# Nanobody mutations on a mixed-charge face of a MarR-type domain

The hard part of this site is that it has no single charge. Acidic side chains sit among lysines and arginines, and a loop exposes polar backbone. A binder side chain that pairs with one target residue can easily end up beside another of its own charge, so reach and size matter as much as sign.

The target is an HTH MarR-type domain-containing protein from Actinomycetota, from a family best known for DNA-binding transcription regulators. The binder is a nanobody, numbered sequentially along the chain shown, not by an antibody scheme.

Target sequence: MTEDELVAGWRDLLSRYHHTWCALDKALRDGHELGASEFEVLDHLAESPCDKPALRMQELGASVHLSQSALSRVVARMEAEGLVSRAMCATDRRGIYVELTEDGRKRHAEAIATHRSVLAAKLA

Starting nanobody: QVQLVESGGGLVQAEGSLRLSCLVSGDLLSTNAVGWYRQAPGKQREFVARINKLGKPFYADSVRGRFTISKDNSKKTLYLQMGSLQPEDTAVYYCRLKADEAYWGQGTQVTVSS

Predicted starting complex, target first:
């Protein structure tokens, strides 16, 4: 692969990412009052294993590709809207974890079809 | 600048009906998601119903089939028609508008007696 081909491939990836992200953000805001980052938080929490849909802030940040400061702002807005809550783990004092509330679970369930439809239109 | 004024609360017997109104300033009702939340004593505020920016209604499971959300853009008013009311519906009901930020009204008390 030439250097020119590598750069062209990278720019194609950036373009597809940007257009897909903007489409997700618009559809989710219009239909569900969620930003694309907020939906990613809900989606990863809903996928977390089993009994408690919860993730530590570090794990969540890695999964949604946000810095801890950016994630903290997103989580704060979502907590103020009642979609998630933060808690300190009594047995793990290294971090705060984020868990899905009942309202958060329901908002995720209503929005998931919108999210997947946009992905299908943009990436399939 | 954003003003939301609820009215229509009061005391009603179980199985009764009430209609709540929320007057919304400016042209904000037609361009933003709007809805109703409620807070019972000692409980957190909970979602009741909303209309998204595309005009589609959503309801909490506890009220689906009994409550109807609607709006009239010409009167700048959001409505909640509440039917088959139960004592568990007793709460302060809040009008909410979601633009970039969320805005809340002062609330109106609904009390359902048995």
């Amino acid at each position: 692969m030439t250097e020119d081909e590598l750069v062209a491939g990278w720019r194609d990836l950036l373009s597809r990412y940007h257009h897909t992200w903007c489409a997700l953000d618009k559809a989710l805001r219009d239909g569900h009052e969620l930003g694309a980052s907020e939906f990613e938080v809900l989606d990863h929490l809903a996928e977390s294993p089993c009994d408690k849909p919860a993730l530590r802030m570090q794990e969540l940040g890695a999964s949604v590709h946000l810095s801890q400061s950016a994630l903290s702002r997103v989580v704060a807005r979502m907590e103020a809207e009642g979609l998630v809550s933060r808690a300190m783990c009594a047995t793990d004092r290294r971090g705060i974890y984020v868990e899905l509330t009942e309202d958060g679970r329901k908002r995720h369930a209503e929005a998931i079809a919108t999210h997947r439809s946009v992905l299908a239109a943009k990436l399939a | 600048q954003v003003q939301l004024v609820e009215s229509g609360g009061g005391l009603v017997q179980a199985e009764g009906s009430l209609r709540l109104s929320c007057l919304v300033s400016g042209d904000l009702l037609s361009t933003n998601a709007v809805g109703w939340y409620r807070q019972a004593p000692g409980k957190q505020r909970e979602f009741v119903a909303r209309i998204n920016k595309l005009g589609k209604p959503f309801y909490a499971d506890s009220v689906r089939g009994r409550f109807t959300i609607s709006k009239d853009n010409s009167k700048k008013t959001l409505y909640l028609q509440m039917g088959s009311l139960q004592p568990e519906d007793t709460a302060v009901y809040y009008c909410r508008l979601k633009a970039d930020e969320a805005y809340w009204g002062q609330g109106t008390q609904v009390t359902v007696s048995s």

Structures and outcomes alike are computed, not measured: a model scored predicted interfaces, and whether any of these designs really binds is unknown.

In the starting model, the binder's CDR2 did much of the work. R50 paired with the target's E33 and E110, N52 and K53 met G31 and D30, and F58 lay against E110. In CDR3, R96 and K98 both formed salt bridges with the target's E81. Each mutant below was compared with the template of the moment, which changed only when a mutant was favored.

## D100E and A102S

Both mutations are in CDR3, where neither D100 nor A102 had a steady contact with the target. The double mutant was favored by the calculation and became the template. E100 now grazed the target's R29 and R77, while S102 hydrogen-bonded to E81. A longer acid near two arginines and a new hydroxyl near a carboxylate are both plausible gains, but the pair can't be split.

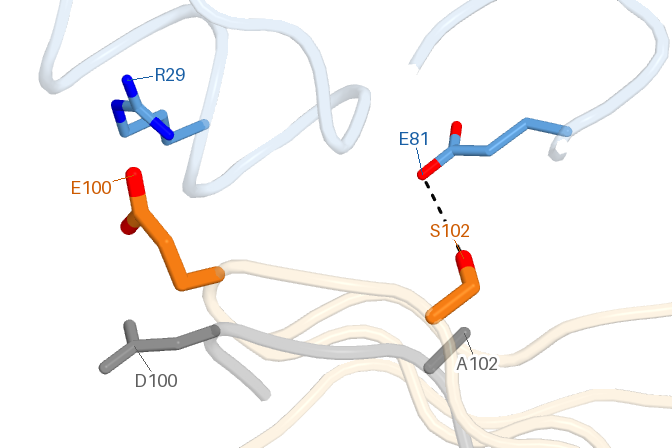
Close-up of D100E and A102S with the target's R29 and E81; old side chains are gray, new ones orange and target residues blue. Only one of the repeated predictions is pictured each time, with dashes for its possible hydrogen bonds; some don't hold up in repeat predictions, and the text doesn't count them.

## K98Q

K98, in CDR3, lay against the target's E33 and formed a salt bridge with E81. The mutation kept a polar side chain but removed its positive charge. It was strongly disfavored by the calculation, and the template stayed. The model no longer gave a dependable placement, so there are no new contacts to read. Glutamine can't form a salt bridge, which probably matters beside two acids.

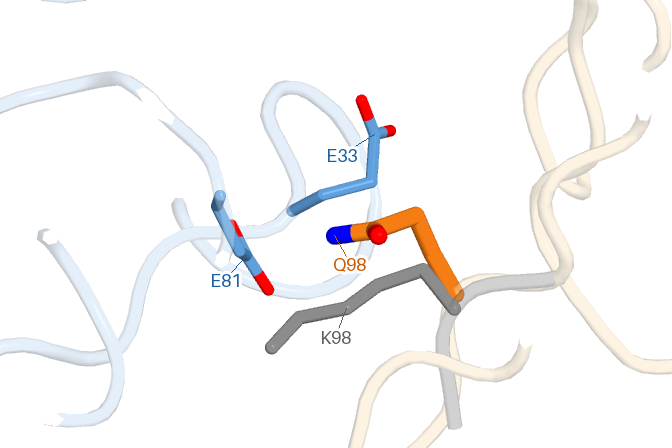
Close-up of K98Q, laid onto the earlier design's pose, with the target's E33 and E81.

## T31S, L54K and K98R

T31 in CDR1 had no steady contact, L54 in CDR2 packed against the target's D30, and K98 had the contacts described above. This triple mutant was also strongly disfavored, so the template was kept. With no reliable interface predicted, the contacts can't say which mutation did the damage. K98R at least preserved the positive charge, so charge loss at 98 isn't the explanation here.

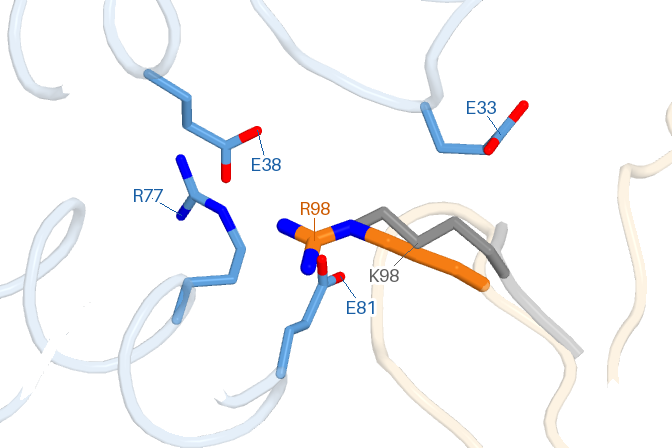
Close-up of K98R, laid onto the earlier design's pose, with the target's E33, E38, R77 and E81.

## L54K

Here the CDR2 mutation was tried alone, putting a positive charge where L54 packed against the target's D30. The calculation disfavored it, though less severely than the previous mutant, and the template was unchanged. K54 still packed against D30, and the binder's Q44 even gained a side-chain hydrogen bond to the backbone of V84. On paper that looks like an improvement, so the contacts don't explain the loss.

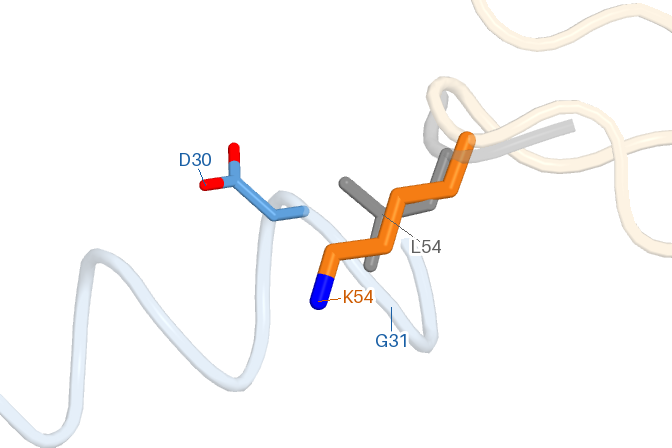
Close-up of L54K with the target's D30 and G31.

## L28T

L28 is in CDR1 and had no steady contact with the target. Swapping it for the smaller, more polar threonine was neither favored nor disfavored by the calculation, and the template stayed. T28 made no steady contact either. The likely reading is simply that this side chain sits outside the working interface.

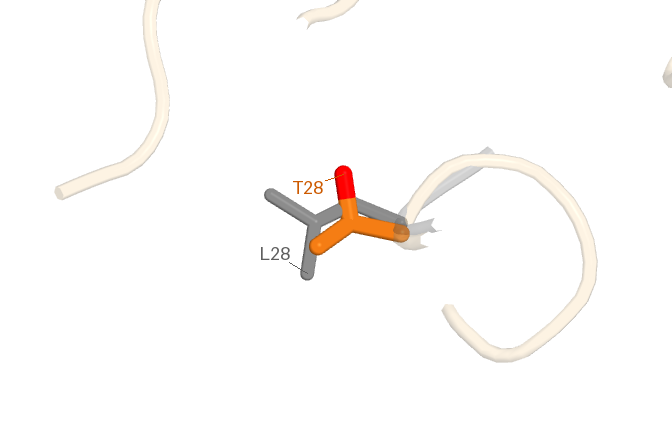
Close-up of L28T, with no target residue close enough to be drawn.

## L54K and K98R

This was the earlier triple mutant without T31S: L54 began against the target's D30, and K98 between E33 and E81. The result was again strongly disfavored, and the template didn't change. T31S was therefore not needed for the failure. The pair fared worse than L54K alone, yet with no trustworthy placement, and K98R not tested by itself, the cause remains open.

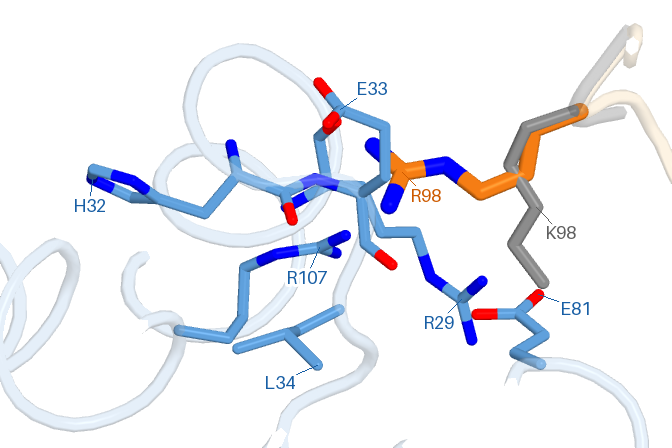
Close-up of K98R, laid onto the earlier design's pose, with the target's R29, H32, E33, L34, E81 and R107.

## F58P

F58, late in CDR2, packed against the target's E110. Proline is smaller, has no aromatic ring and stiffens the backbone. The mutant was strongly disfavored by the calculation, leaving the template in place, and its predicted interface was too uncertain to interpret. Losing the broad aromatic surface is a likely contributor, though proline's effect on the loop could be another.

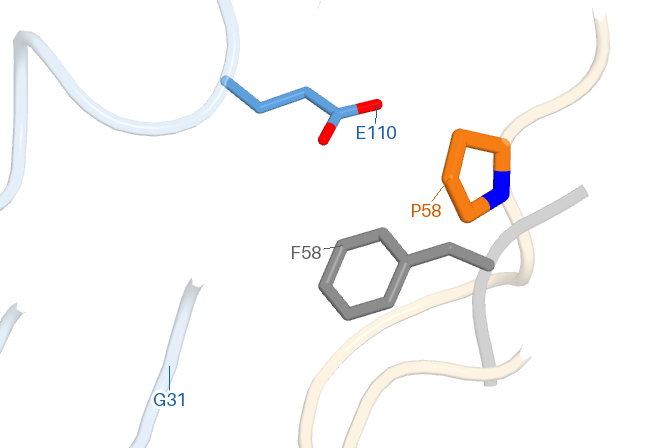
Close-up of F58P with the target's G31 and E110.

## N52R

N52, in CDR2, packed against the target's G31 and used its side chain to hydrogen-bond to that residue's backbone. Arginine is much longer and carries a charge. The calculation strongly disfavored the swap, and the template held. No dependable new contacts emerged. A compact amide probably suits this close approach to a glycine better than a bulky side chain does.

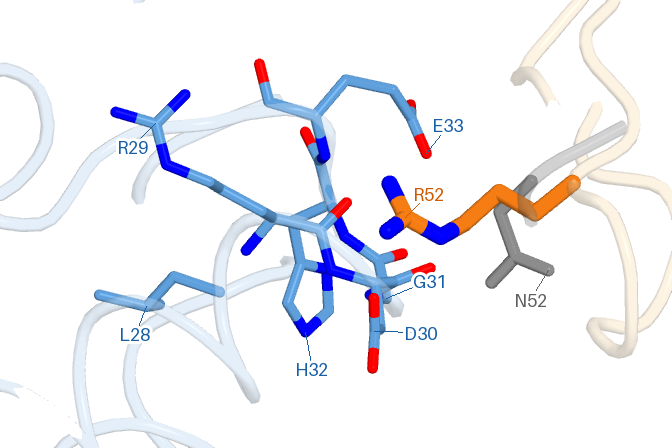
Close-up of N52R, laid onto the earlier design's pose, with the target's L28, R29, D30, G31, H32 and E33.

## L54K, E100D and S102V

L54 packed against the target's D30, E100 grazed R29 and R77, and S102 hydrogen-bonded to E81. E100D restored the starting residue, while S102V replaced a hydroxyl with a hydrocarbon. Together they were strongly disfavored, and the template was retained. Valine's side chain can't hydrogen-bond to E81, which may have hurt, but the predicted interface was unreliable and the three effects can't be separated.

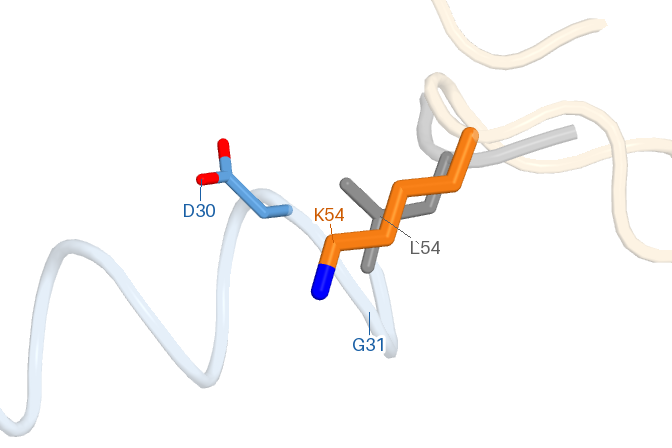
Close-up of L54K, laid onto the earlier design's pose, with the target's D30 and G31.

## A33G, V34A and K98R

A33 in CDR1 packed against the target's E33, its neighbor V34 had no steady contact, and K98 packed on E33 and paired with E81. This triple mutant was favored by the calculation and became the new template.

R98 packed on E33, hydrogen-bonded to its backbone and formed a salt bridge with E38, despite lying near the like-charged R29 and R77. The binder's Y37 now packed on E81, and the backbone of A99 hydrogen-bonded to R29. In exchange, G33 only grazed E33, L54 lost its packing on D30, and K53 came near K26. Arginine's reach, perhaps helped by the trimmed CDR1 side chains, is a reasonable explanation, but the three mutations weren't isolated.

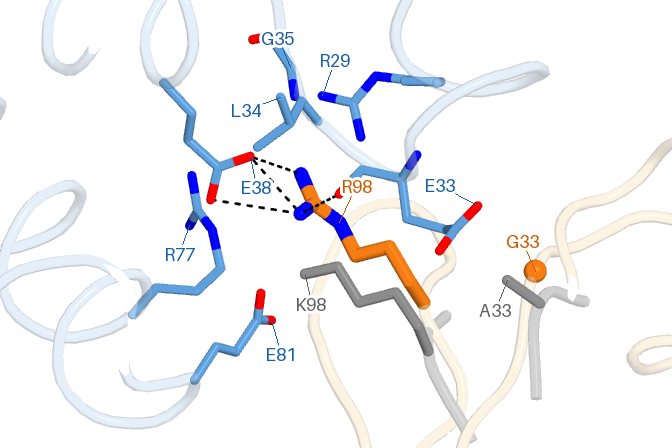
Close-up of A33G and K98R with the target's R29, E33, L34, G35, E38, R77 and E81.

## F58N and Y59W

F58 still packed against the target's E110, while Y59 beside it had no steady contact. The double mutant was strongly disfavored, so the template stayed. N58 merely skimmed E110, although the backbone of W59 gained a hydrogen bond to K106. As with F58P, the aromatic ring at 58 was gone, and its lost packing is the likelier problem. Y59W can't be cleared, however.

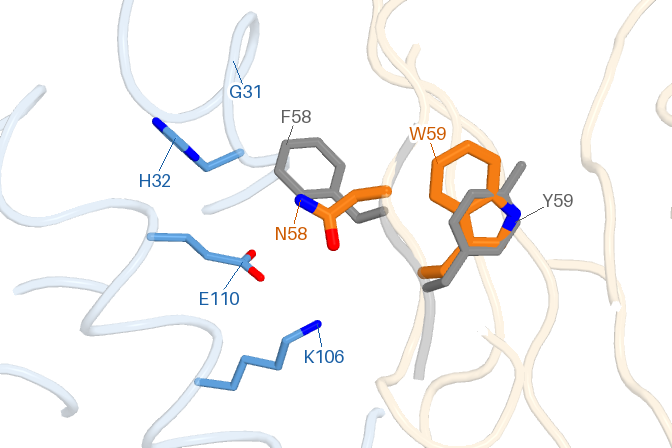
Close-up of F58N and Y59W with the target's G31, H32, K106 and E110.

## L54K on the A33G, V34A, K98R template

The mutation was the same, but the setting had changed: L54 now only grazed the target's D30. This time the calculation showed no real preference, and the template was kept. K54 made no steady contact, and the binder's R50 lost its packing on E33. Because L54 had less contact to lose here, a milder result is plausible.

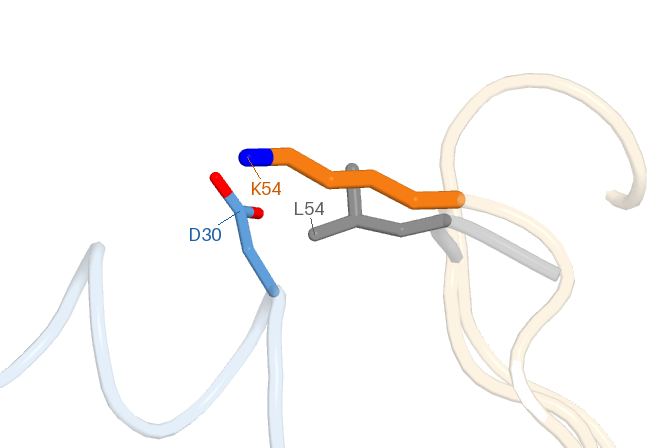
Close-up of L54K with the target's D30.

## K53R, R96V and E100Y

All three template residues were charged. K53 packed on the target's D30 and formed a salt bridge with it, near K26. R96 paired with E81, close to R107, and E100 paired with R29. The mutant was strongly disfavored, and the template survived. No firm placement was predicted. R96V and E100Y each removed a charge that had a partner, a likely cost, but the combination doesn't show which mutation mattered.

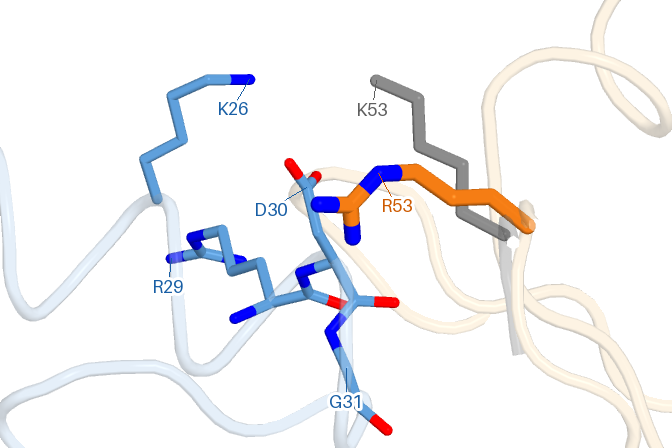
Close-up of K53R, laid onto the earlier design's pose, with the target's K26, R29, D30 and G31.

## P57L

P57 sits in CDR2 next to F58 and had no steady contact with the target. The leucine mutant was favored by the calculation and became the template. L57 itself still touched nothing steadily. The changes appeared elsewhere: the binder's Q44 packed on G82, and R98 added a salt bridge with E81. Any benefit is probably indirect, perhaps through a loop freed from proline's rigidity.

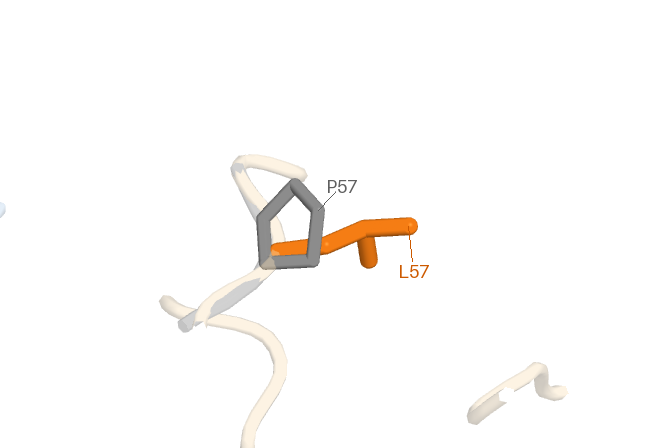
Close-up of P57L, with no target residue close enough to be drawn.

## R50Q

R50, in CDR2, formed salt bridges with the target's E33 and E110 and packed on E33 and R107, despite sharing R107's charge. Glutamine keeps some length and polarity but no charge. The mutant was strongly disfavored, and the template remained. Its interface couldn't be placed reliably. Losing the charge that served two acids is the simplest explanation.

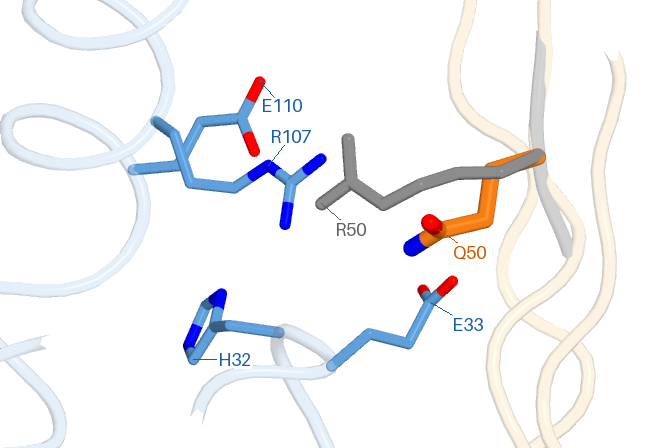
Close-up of R50Q, laid onto the earlier design's pose, with the target's H32, E33, R107 and E110.

## A34G, I51L and S102M

A34 in CDR1 and I51 in CDR2 each grazed the target's E33, while S102 hydrogen-bonded to E81. The calculation strongly disfavored this mutant, and the template was unchanged. G34 lost its slight contact and L51 kept one. M102 packed on R77 and E81 instead of hydrogen-bonding. Q44's bond to the backbone of E79 and R96's salt bridge with E33 also vanished. Trading a polar group for a bulky, greasy one beside charged residues may be to blame, but three mutations changed together.

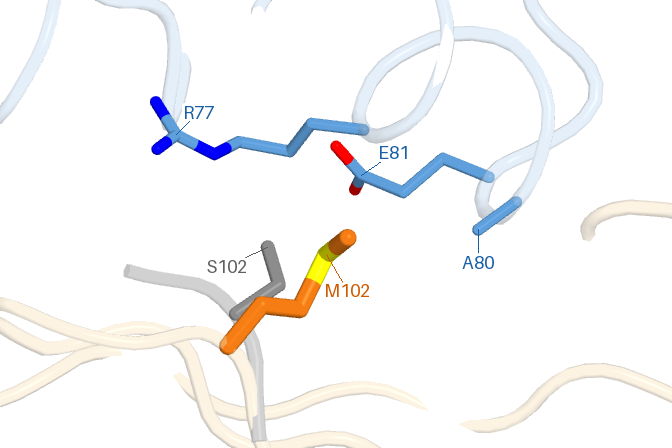
Close-up of S102M with the target's R77, A80 and E81.

## R96S and E100Y

R96 formed salt bridges with the target's E33 and E81 but lay near R107, and the backbone of E100 hydrogen-bonded to R29. The outcome was roughly neutral, neither favored nor disfavored, so the template stood. S96 had no steady contact. Y100 kept the backbone hydrogen bond and packed on R29. That new packing may have offset the lost salt bridges, though the pair hides the individual effects.

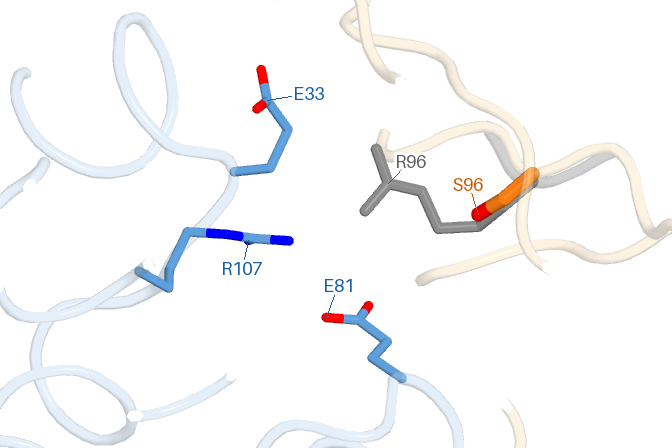
Close-up of R96S with the target's E33, E81 and R107.

## The overall best

The best design was the P57L mutant, which also carries A33G, V34A, K98R, D100E and A102S. It was strongly favored over the starting nanobody.

Final nanobody: QVQLVESGGGLVQAEGSLRLSCLVSGDLLSTNGAGWYRQAPGKQREFVARINKLGKLFYADSVRGRFTISKDNSKKTLYLQMGSLQPEDTAVYYCRLRAEESYWGQGTQVTVSS

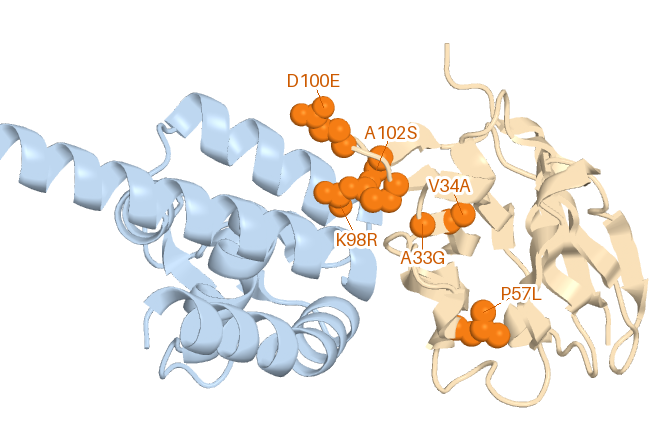
The whole final complex, with the target pale blue, the binder pale orange and the side chains that differ from the start shown as orange spheres.

## What this target wants from a binder

The predictions favor a positive charge at binder position 50, facing the target's E33 and E110, and one at 98, near E33, E38 and E81. Neutral glutamine was strongly disfavored at both. Arginine at 98 appeared in the best design, but it also failed twice alongside L54K, so its benefit depends on context.

Position 52 favors a compact asparagine against G31 over a long, charged arginine. Position 58 favors an aromatic side chain against E110: proline failed there, and so did asparagine, though the latter came with Y59W. At 54, leucine is the safer choice, since lysine ranged from neutral to harmful.

Keeping a small hydroxyl at 102, near E81, looks sensible, as both mutants with a greasy replacement failed, but each carried other mutations. Lysine at 53 pairs well with D30 in the model, and its replacement was tested only in a group. Positions 96 and 100 seem more tolerant, since losing both charges together was neutral in one mutant. Position 57 shows that a residue without target contacts can still matter.

Above all, avoid removing a paired charge at 50 or 98, crowding G31, or giving up the ring at 58.